Substitutions in a minibinder against a Lachnospiraceae PTS sugar transporter subunit IIB

The binder covers a surface formed by two helices and their adjoining loops on subunit IIB of a Lachnospiraceae PTS sugar transporter. This surface is largely nonpolar, with a few charged residues along its margins. The structures described here are computed, and every verdict on binding reflects a prediction of the interface rather than a measurement.

Target sequence: MIRLLRVDDSFLYGKKALLWINATRAKVIVLIDNGLRFDYFAQSLLTMACPPQAELVFLDVEEARAAAGQYRNSREPVLMVAGSFSQLLGLSPSLEGVVRVNVGSVRESSSDELQALKKLREQDMEFEICDLPEDVPVRLE

Starting design, a minibinder of 90 residues: MKNEKKYKKFVDEFEKELKEESKNPKIVEKLIKYMKNPELFFTPEFLKALKNKIKKDPKLQKKLRKIFKKHFKYIRDYFNEYFEEEYFKQ

Computed backbone of the complex, before any changes:
């Protein structure tokens, strides 16, 4: 099952990875980003920063859309992180039943990103800002 | 920390290799600072800066890739131990 769906342009590493894996008990972490998918050096760094109890998987948007049903139906807890709202929007047709989205570090809000967020809200997705599990969530209105 | 000695060996080797490739001394100095501090090494600022500079310095990219590959397990074990001790074991 998808235990958490998150948007974070810094993905997950270091203390963020450790804290979110502990909070979700994730066994599989899916990082979804068209740029990261073929950036093997960045993948290596992120893998080094990932606690060993979880498997890190790198997908582009198209791959993630095709695999979403498998992760949604997985017996193991899955944590999904998209690198942007635009990429989450491209994935959203396959995220049937997932309505809550956690928002981490989004350093820049372009007009394309704001438009993608608007379209995701029109699909009844709810967003809350929560960088670390211990933070008080702030509903994104 | 159990892995501190192995991590120090990695940092020493990394520092030595980068100083020999001193075409970009400002970038080398910044990377050494990040490599010595686990709180800085895996930050978005570090990763974004590294990605941008690696694309502009293929010799540095090759050096970093080789060093990280050689020490992968030690780096991973050290940083996971550091973050568990700093944020979970009180």
């Amino acid at each position: 099952m998808i235990r958490l769906l998150r948007v974070d342009d810094s993905f997950l590493y270091g203390k963020k990875a450790l804290l979110w894996i502990n909070a979700t008990r994730a066994k599989v972490i899916v990082l979804i980003d068209n740029g990261l998918r073929f950036d093997y050096f960045a993948q290596s760094l992120l893998t080094m920063a990932c606690p060993p109890q979880a498997e890190l998987v790198f997908l582009d948007v198209e791959e993630a859309r095709a695999a979403a049903g498998q992760y949604r139906n997985s017996r193991e807890p899955v944590l999904m992180v998209a690198g942007s709202f635009s990429q989450l929007l491209g994935l959203s047709p396959s995220l049937e039943g997932v309505v809550r989205v956690n928002v981490g570090s989004v350093r820049e809000s372009s007009s394309d990103e704001l438009q993608a967020l608007k379209k995701l809200r029109e699909q009844d997705m709810e967003f809350e800002i929560c960088d670390l599990p211990e933070d008080v969530p702030v509903r994104l209105e | 920390m159990k892995n501190e000695k192995k991590y120090k060996k990695f940092v020493d080797e990394f520092e030595k290799e980068l100083k020999e490739e001193s075409k970009n001394p400002k970038i080398v100095e910044k990377l050494i600072k990040y490599m010595k501090n686990p709180e800085l090494f895996f930050t978005p600022e570090f990763l974004k800066a590294l990605k941008n500079k690696i694309k502009k310095d293929p010799k540095l990219q090759k050096k970093l890739r080789k060093i990280f590959k050689k020490h992968f397990k030690y780096i991973r074990d050290y940083f996971n131990e550091y973050f568990e001790e700093e944020y979970f074991k009180q």

The starting design meets the target mainly through its helices 3 and 4 and the loop leading into helix 3. All substitutions are in the binder. Each mutant is built from and compared with the working design, the best one so far, which is initially the starting design.

1. L64H and Y87F both lie in helix 4, where L64 grazes target F41 and Y87 rests against target K15. Predicted binding is weaker, and the mutant cannot be placed reliably on the target. A polar histidine may suit the neighbouring phenyl ring poorly, or the tyrosine hydroxyl may be useful near the lysine.

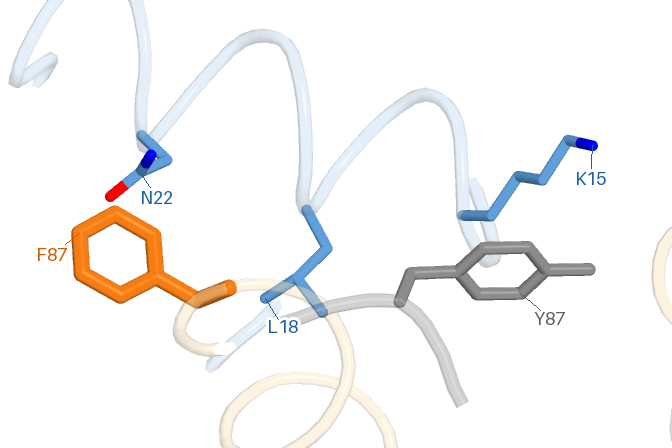
Y87F, overlaid on the earlier design's pose near target K15, L18 and N22, with the old side chain gray, the new one orange and target residues blue. Dashes in these pictures mark polar contacts in a single prediction; the text counts only contacts that most of the models share.

2. K48E reverses a helix 3 charge that sits near the like-charged target R107, and F72L replaces a helix 4 ring lying on target T47 and M48. The pair weakens predicted binding. No dependable pose emerges. Since the charge reversal should in principle relieve repulsion, a poor fit of leucine at 72 is a plausible cause, although neither substitution is tested alone.

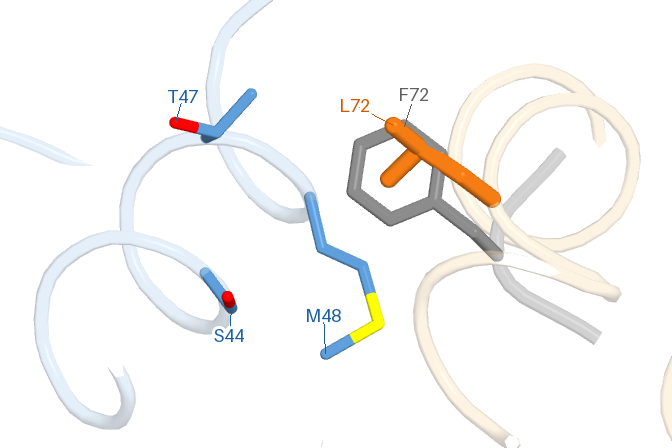
F72L beside target S44, T47 and M48.

3. L47H alters a helix 3 leucine that contacts target Y13 and L45, while L64K alters the one at the edge of target F41. Binding is predicted to be weaker, with the pose left uncertain. Both substitutions bring polar groups to nonpolar surface, where shedding water is likely to be costly.

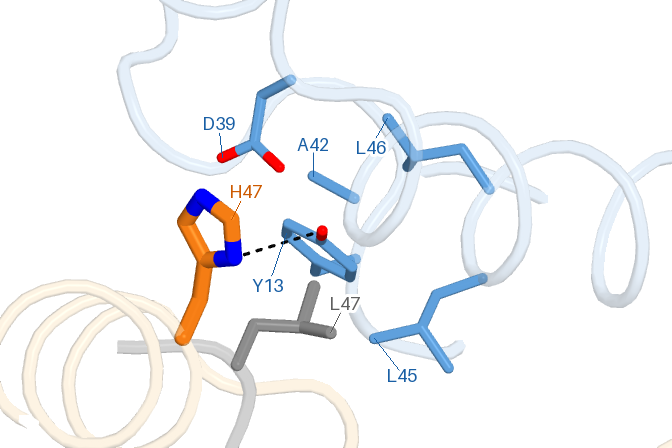
L47H among target Y13, D39, A42, L45 and L46.

4. This mutant combines F41R, at a binder loop position with no consistent target contact, with F83M and E84I in helix 4. F83 lies on target G14 and K15, and E84 brushes target L18. The result is weaker predicted binding and no settled position on the target. The contacts do not reveal which substitution is responsible.

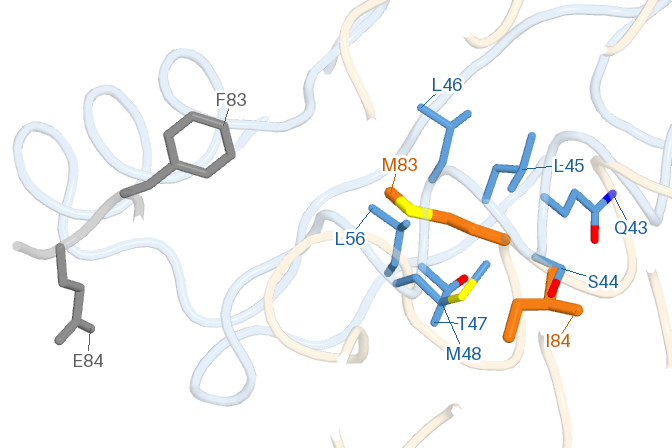
F83M and E84I, overlaid on the earlier design's pose, with target residues Q43 to M48 and L56.

5. F41H changes the same binder loop residue, together with F68L and R76Q in helix 4. F68 spans target F41, L45 and M48, while R76 contacts target M48 and P52 and hydrogen bonds to the backbone of target C50. Predicted binding weakens, and the model of the complex is unreliable. Leucine may cover the nonpolar patch less fully, and glutamine may fall short of the backbone.

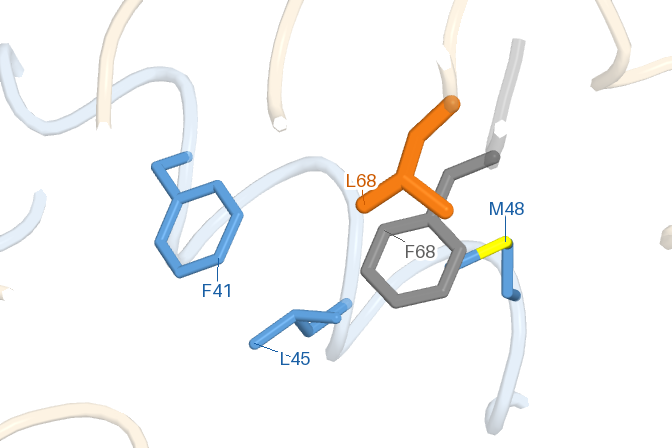
F68L next to target F41, L45 and M48.

6. T43A replaces a loop residue whose backbone hydrogen bonds to target Y13. L50Q in helix 3 and L64E in helix 4 replace leucines that touch target F41, the latter only lightly. This mutant has weaker predicted binding and no well-defined pose. Surrounding an exposed phenyl ring with an amide and a carboxylate probably sacrifices hydrophobic contact.

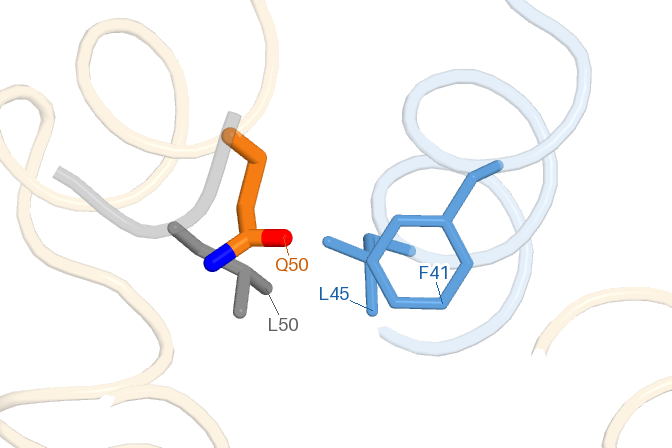
L50Q near target F41 and L45.

7. E45R and L47K add positive charge to helix 3, where E45 has no lasting target contact and L47 meets target Y13 and L45. The prediction is for weaker binding. New contacts cannot be assigned, but a lysine would be expected to fare badly against these largely nonpolar side chains.

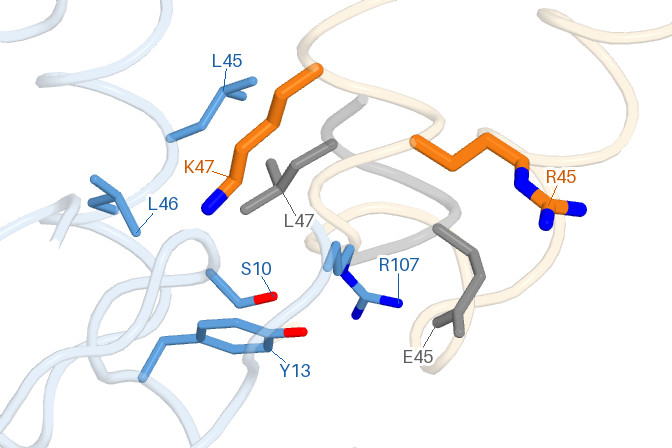
L47K and E45R with target S10, Y13, L45, L46 and R107.

8. F68P and Y87L remove helix 4 rings, the first from target F41, L45 and M48 and the second from target K15. Predicted binding is weaker, and the mutant's placement is in doubt. Proline offers less surface than phenylalanine and lacks the backbone NH that a helix uses, so it may disturb both the contact and the fold.

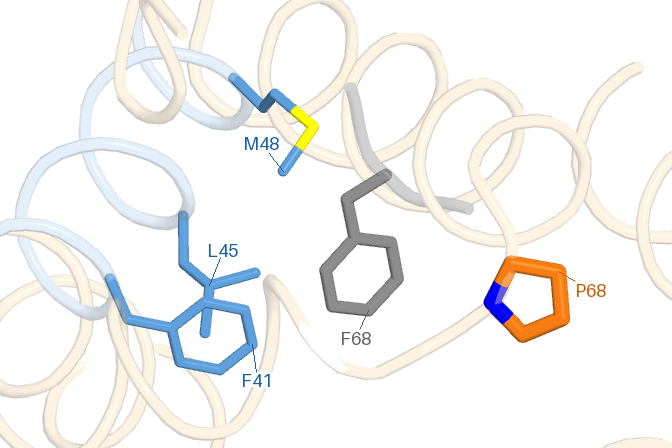
F68P, overlaid on the earlier design's pose, beside target F41, L45 and M48.

9. L47W and F72W enlarge the binder side chains facing target Y13 and L45 and target T47 and M48, respectively. Together they give weaker predicted binding, with no trustworthy pose. Both positions stay hydrophobic, which suggests that at least one lacks room for an indole ring.

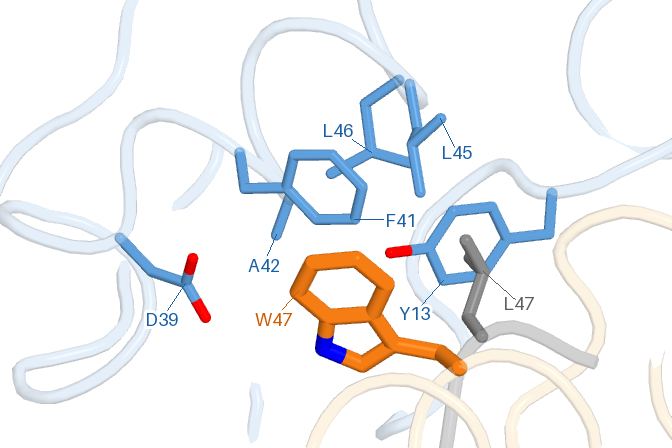
L47W among target Y13, D39, F41, A42, L45 and L46.

10. F42L changes a loop residue lying on target M48 and A49. It comes with F72I, over target T47 and M48, and F79N, at a helix 4 position without a persistent contact. Predicted binding is stronger, and this mutant becomes the working design. L42 and I72 keep their predecessors' partners, and N79 just reaches target M48. Binder K51 also gains contact with target F41, and binder N80 with target P51. Smaller side chains around target M48 may let the binder seat more closely, though the contacts do not explain why isoleucine appears in a favorable mutant when leucine at 72 did not.

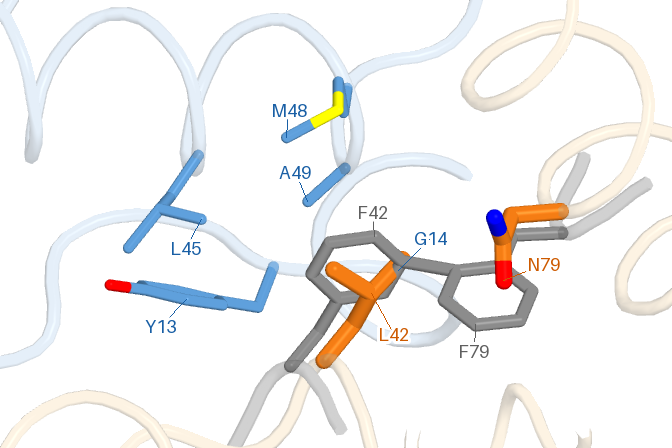
F42L and F79N with target Y13, G14, L45, M48 and A49.

11. F41L and T43F alter binder loop residues that now skim target M48 and Y13, respectively, and R76W replaces the arginine lying on target M48 and P52. Predicted binding is much weaker. The pose is unresolved. Tryptophan may be too rigid for a space that a flexible arginine can occupy, but the loop substitutions could matter as much.

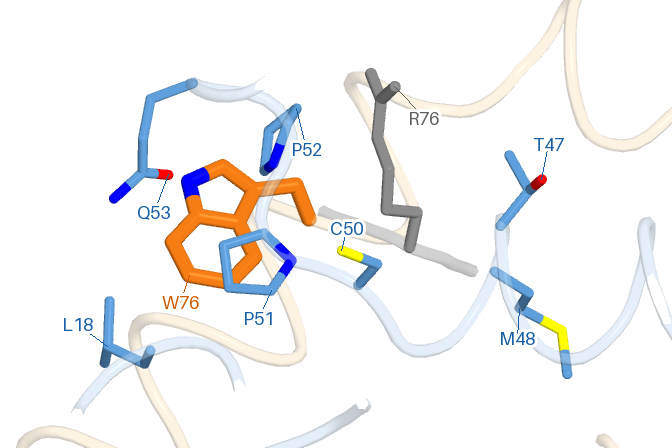
R76W with target L18, T47, M48 and C50 to Q53.

12. T43V removes a hydroxyl from the loop residue at the fringe of target Y13, and Y87D puts an acid in place of the ring on target K15. Binding is predicted to be far weaker, and no reliable complex results. Aspartate might seem a natural partner for lysine, but it is short and probably cannot reproduce the ring's contact. Binder T43 may also help to shape the start of helix 3.

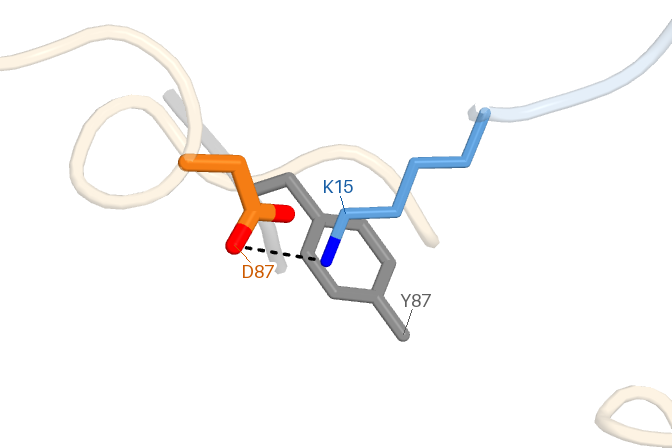
Y87D beside target K15.

13. N80Y and F88L lie late in helix 4, where N80 contacts target P51 and P52, and F88 contacts target L18, L19 and N22. The mutant shows stronger predicted binding and takes over as the working design. Y80 keeps the prolines and extends to target L18, while L88 retains target L18 and N22 but releases L19. Binder F83 gains contact with target L18 as binder E84 loses it. Aromatic rings stack well on proline, so Y80 plausibly bridges the target's loop and helix, although F88L may share the credit.

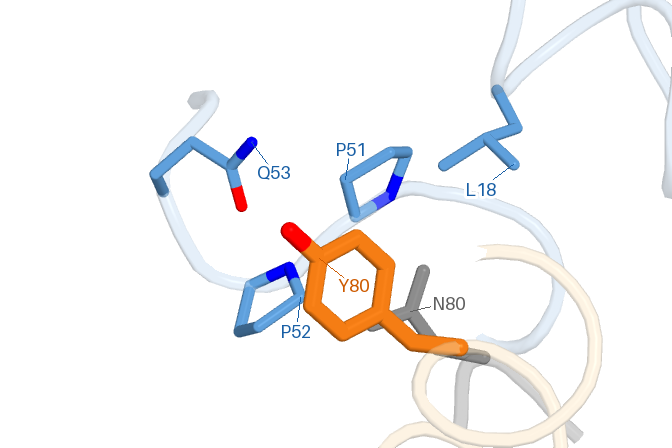
N80Y with target L18, P51, P52 and Q53.

14. L42E charges a loop residue now set against target L45, M48 and A49. In helix 4, L64F enlarges a marginal contact with target F41, and F68N replaces the ring on target F41, L45 and M48. Predicted binding becomes much weaker, with no credible pose. Polar groups at 42 and 68 probably disrupt the hydrophobic centre of the interface, and any benefit of F64 is not enough to compensate.

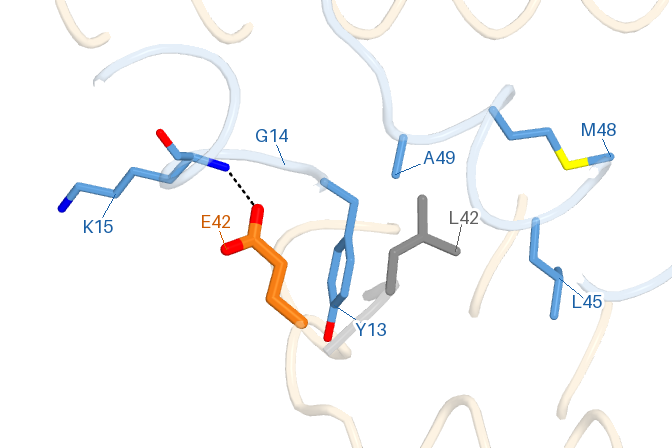
L42E with target Y13, G14, K15, L45, M48 and A49.

15. K51W replaces a helix 3 lysine that forms a salt bridge with target D39 and leans on target F41. Y80R replaces the ring on target L18, P51 and P52. The outcome is far weaker predicted binding, and the placement is uncertain. Tryptophan cannot form the ion pair, and arginine brings charge to a nonpolar site; either could account for the loss.

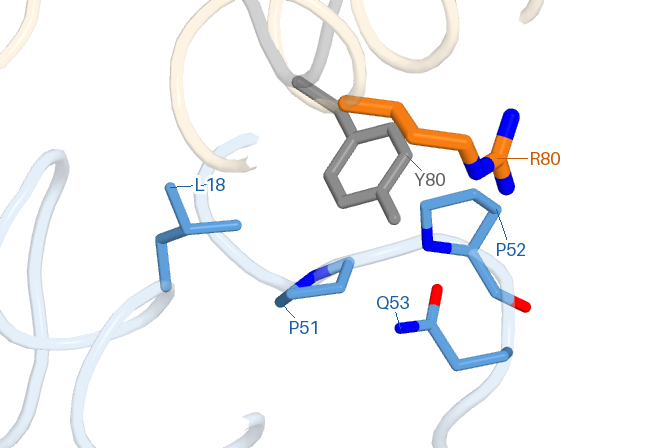
Y80R, overlaid on the earlier design's pose, near target L18, P51, P52 and Q53.

16. L42F restores the original loop residue over target L45, M48 and A49. It is combined with D77N, at the edge of target P52, and F83L, on target G14, K15 and L18. Predicted binding is essentially unchanged, and the working design is kept. F42 loses target L45, L83 retains only target G14, and N77 remains marginal. Elsewhere, binder L50 meets target F41, binder F68 meets target S44, and binder R76 hydrogen bonds to the backbone of target T47. These gains may offset the losses.

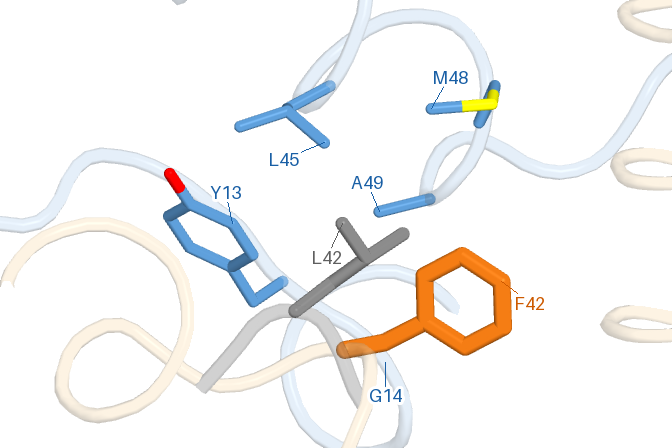
L42F with target Y13, G14, L45, M48 and A49.

17. I54L changes a helix 3 contact with target F41. R76I shortens the side chain on target M48, C50 and P52, and Y80W enlarges the ring on target L18, P51 and P52. Much weaker binding is predicted. Although no pose can be trusted, isoleucine cannot offer arginine's hydrogen bonds to the target backbone, and tryptophan may overfill the site that tyrosine occupies.

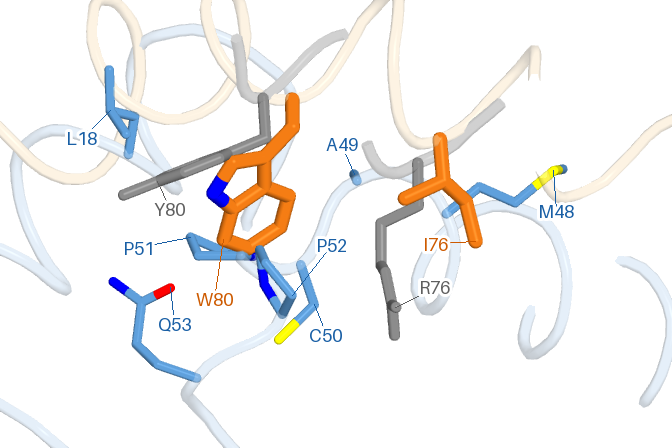
Y80W and R76I, overlaid on the earlier design's pose, with target L18 and M48 to Q53.

18. Y87F removes the hydroxyl from the ring on target K15, and L88Y enlarges the residue on target L18 and N22. Predicted binding is weaker. F87 contacts target L18 and L19 instead of K15, Y88 holds no consistent contact, and binder F83 loses target L18. The end of helix 4 appears to rearrange, perhaps because a plain phenyl ring prefers the leucines or because the hydroxyl at 88 fits poorly.

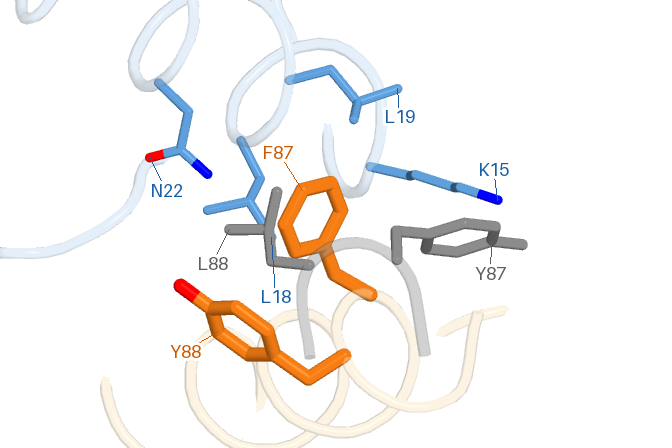
Y87F and L88Y with target K15, L18, L19 and N22.

19. L47A trims the helix 3 leucine, which by now contacts only target L45, and D77Q neutralizes the helix 4 residue skirting target P52. Predicted binding is much stronger, and both substitutions enter the working design. A47 lies against target Y13, while Q77 stays peripheral. Binder L42 gains a backbone-to-backbone hydrogen bond with target G14, binder F41 reaches target L45, and binder L50 meets target F41. Binder P44 loses target S10, and binder F83 loses target L18. Alanine may allow the neighbouring loop to approach the target more closely, consistent with the weaker predictions for histidine, lysine and tryptophan at 47, but D77Q cannot be excluded.

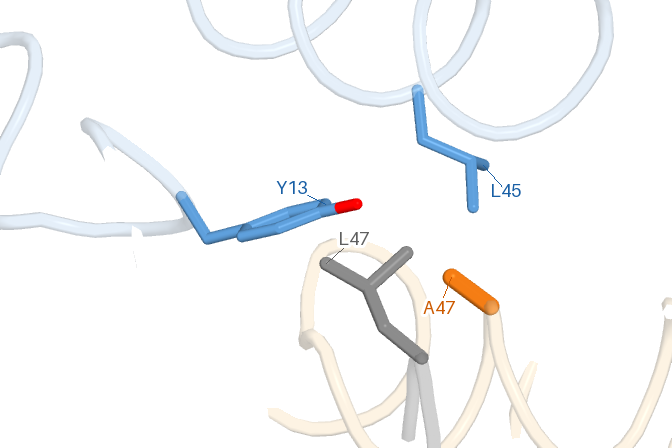
L47A beside target Y13 and L45.

Mutant 19 is the best design overall. It carries F42L, L47A, F72I, D77Q, F79N, N80Y and F88L, its interface is modelled with confidence, and its predicted binding is much stronger than that of the starting design.

Final design: MKNEKKYKKFVDEFEKELKEESKNPKIVEKLIKYMKNPELFLTPEFAKALKNKIKKDPKLQKKLRKIFKKHIKYIRQYNYEYFEEEYLKQ

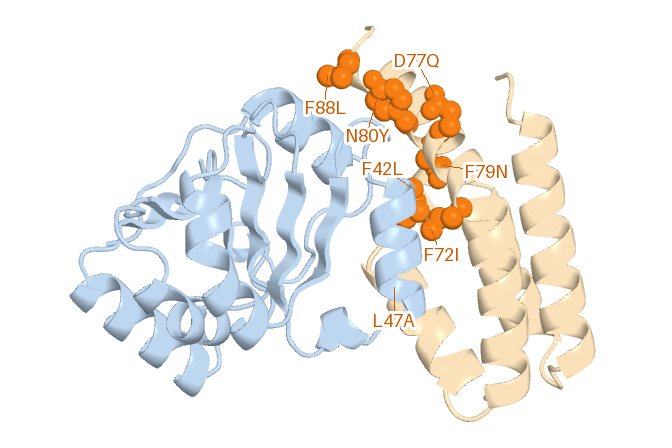
The whole final complex, with the target pale blue, the binder pale orange and side chains that differ from the start as orange spheres.

Because every mutant carries several substitutions, preferences at single positions remain inferences. The predictions favor hydrophobic cover of the target helix bearing F41, L45 and M48. Binder L50, I54, L64 and F68 gather around target F41, and binder F41, L42, F68, I72 and I75 around target M48. Position 42 accepts leucine or phenylalanine, position 68 does best as phenylalanine, and isoleucine suits 72. At 47 the favored residue is small, which may help the binder's loop hydrogen bond to target G14.

Around this centre, the predictions favor K51 for its salt bridge to target D39, and R76 for its hydrogen bonds to the backbone of target T47, C50, P51 and A54. They also favor tyrosine at 80 across target L18, P51 and P52, tyrosine at 87 on target K15, and leucine at 88 on target L18 and N22. They argue against polar or charged residues at 42, 47, 50, 64 and 68, proline at 68, tryptophan at the interface positions tried, and replacement of K51, R76 or Y87.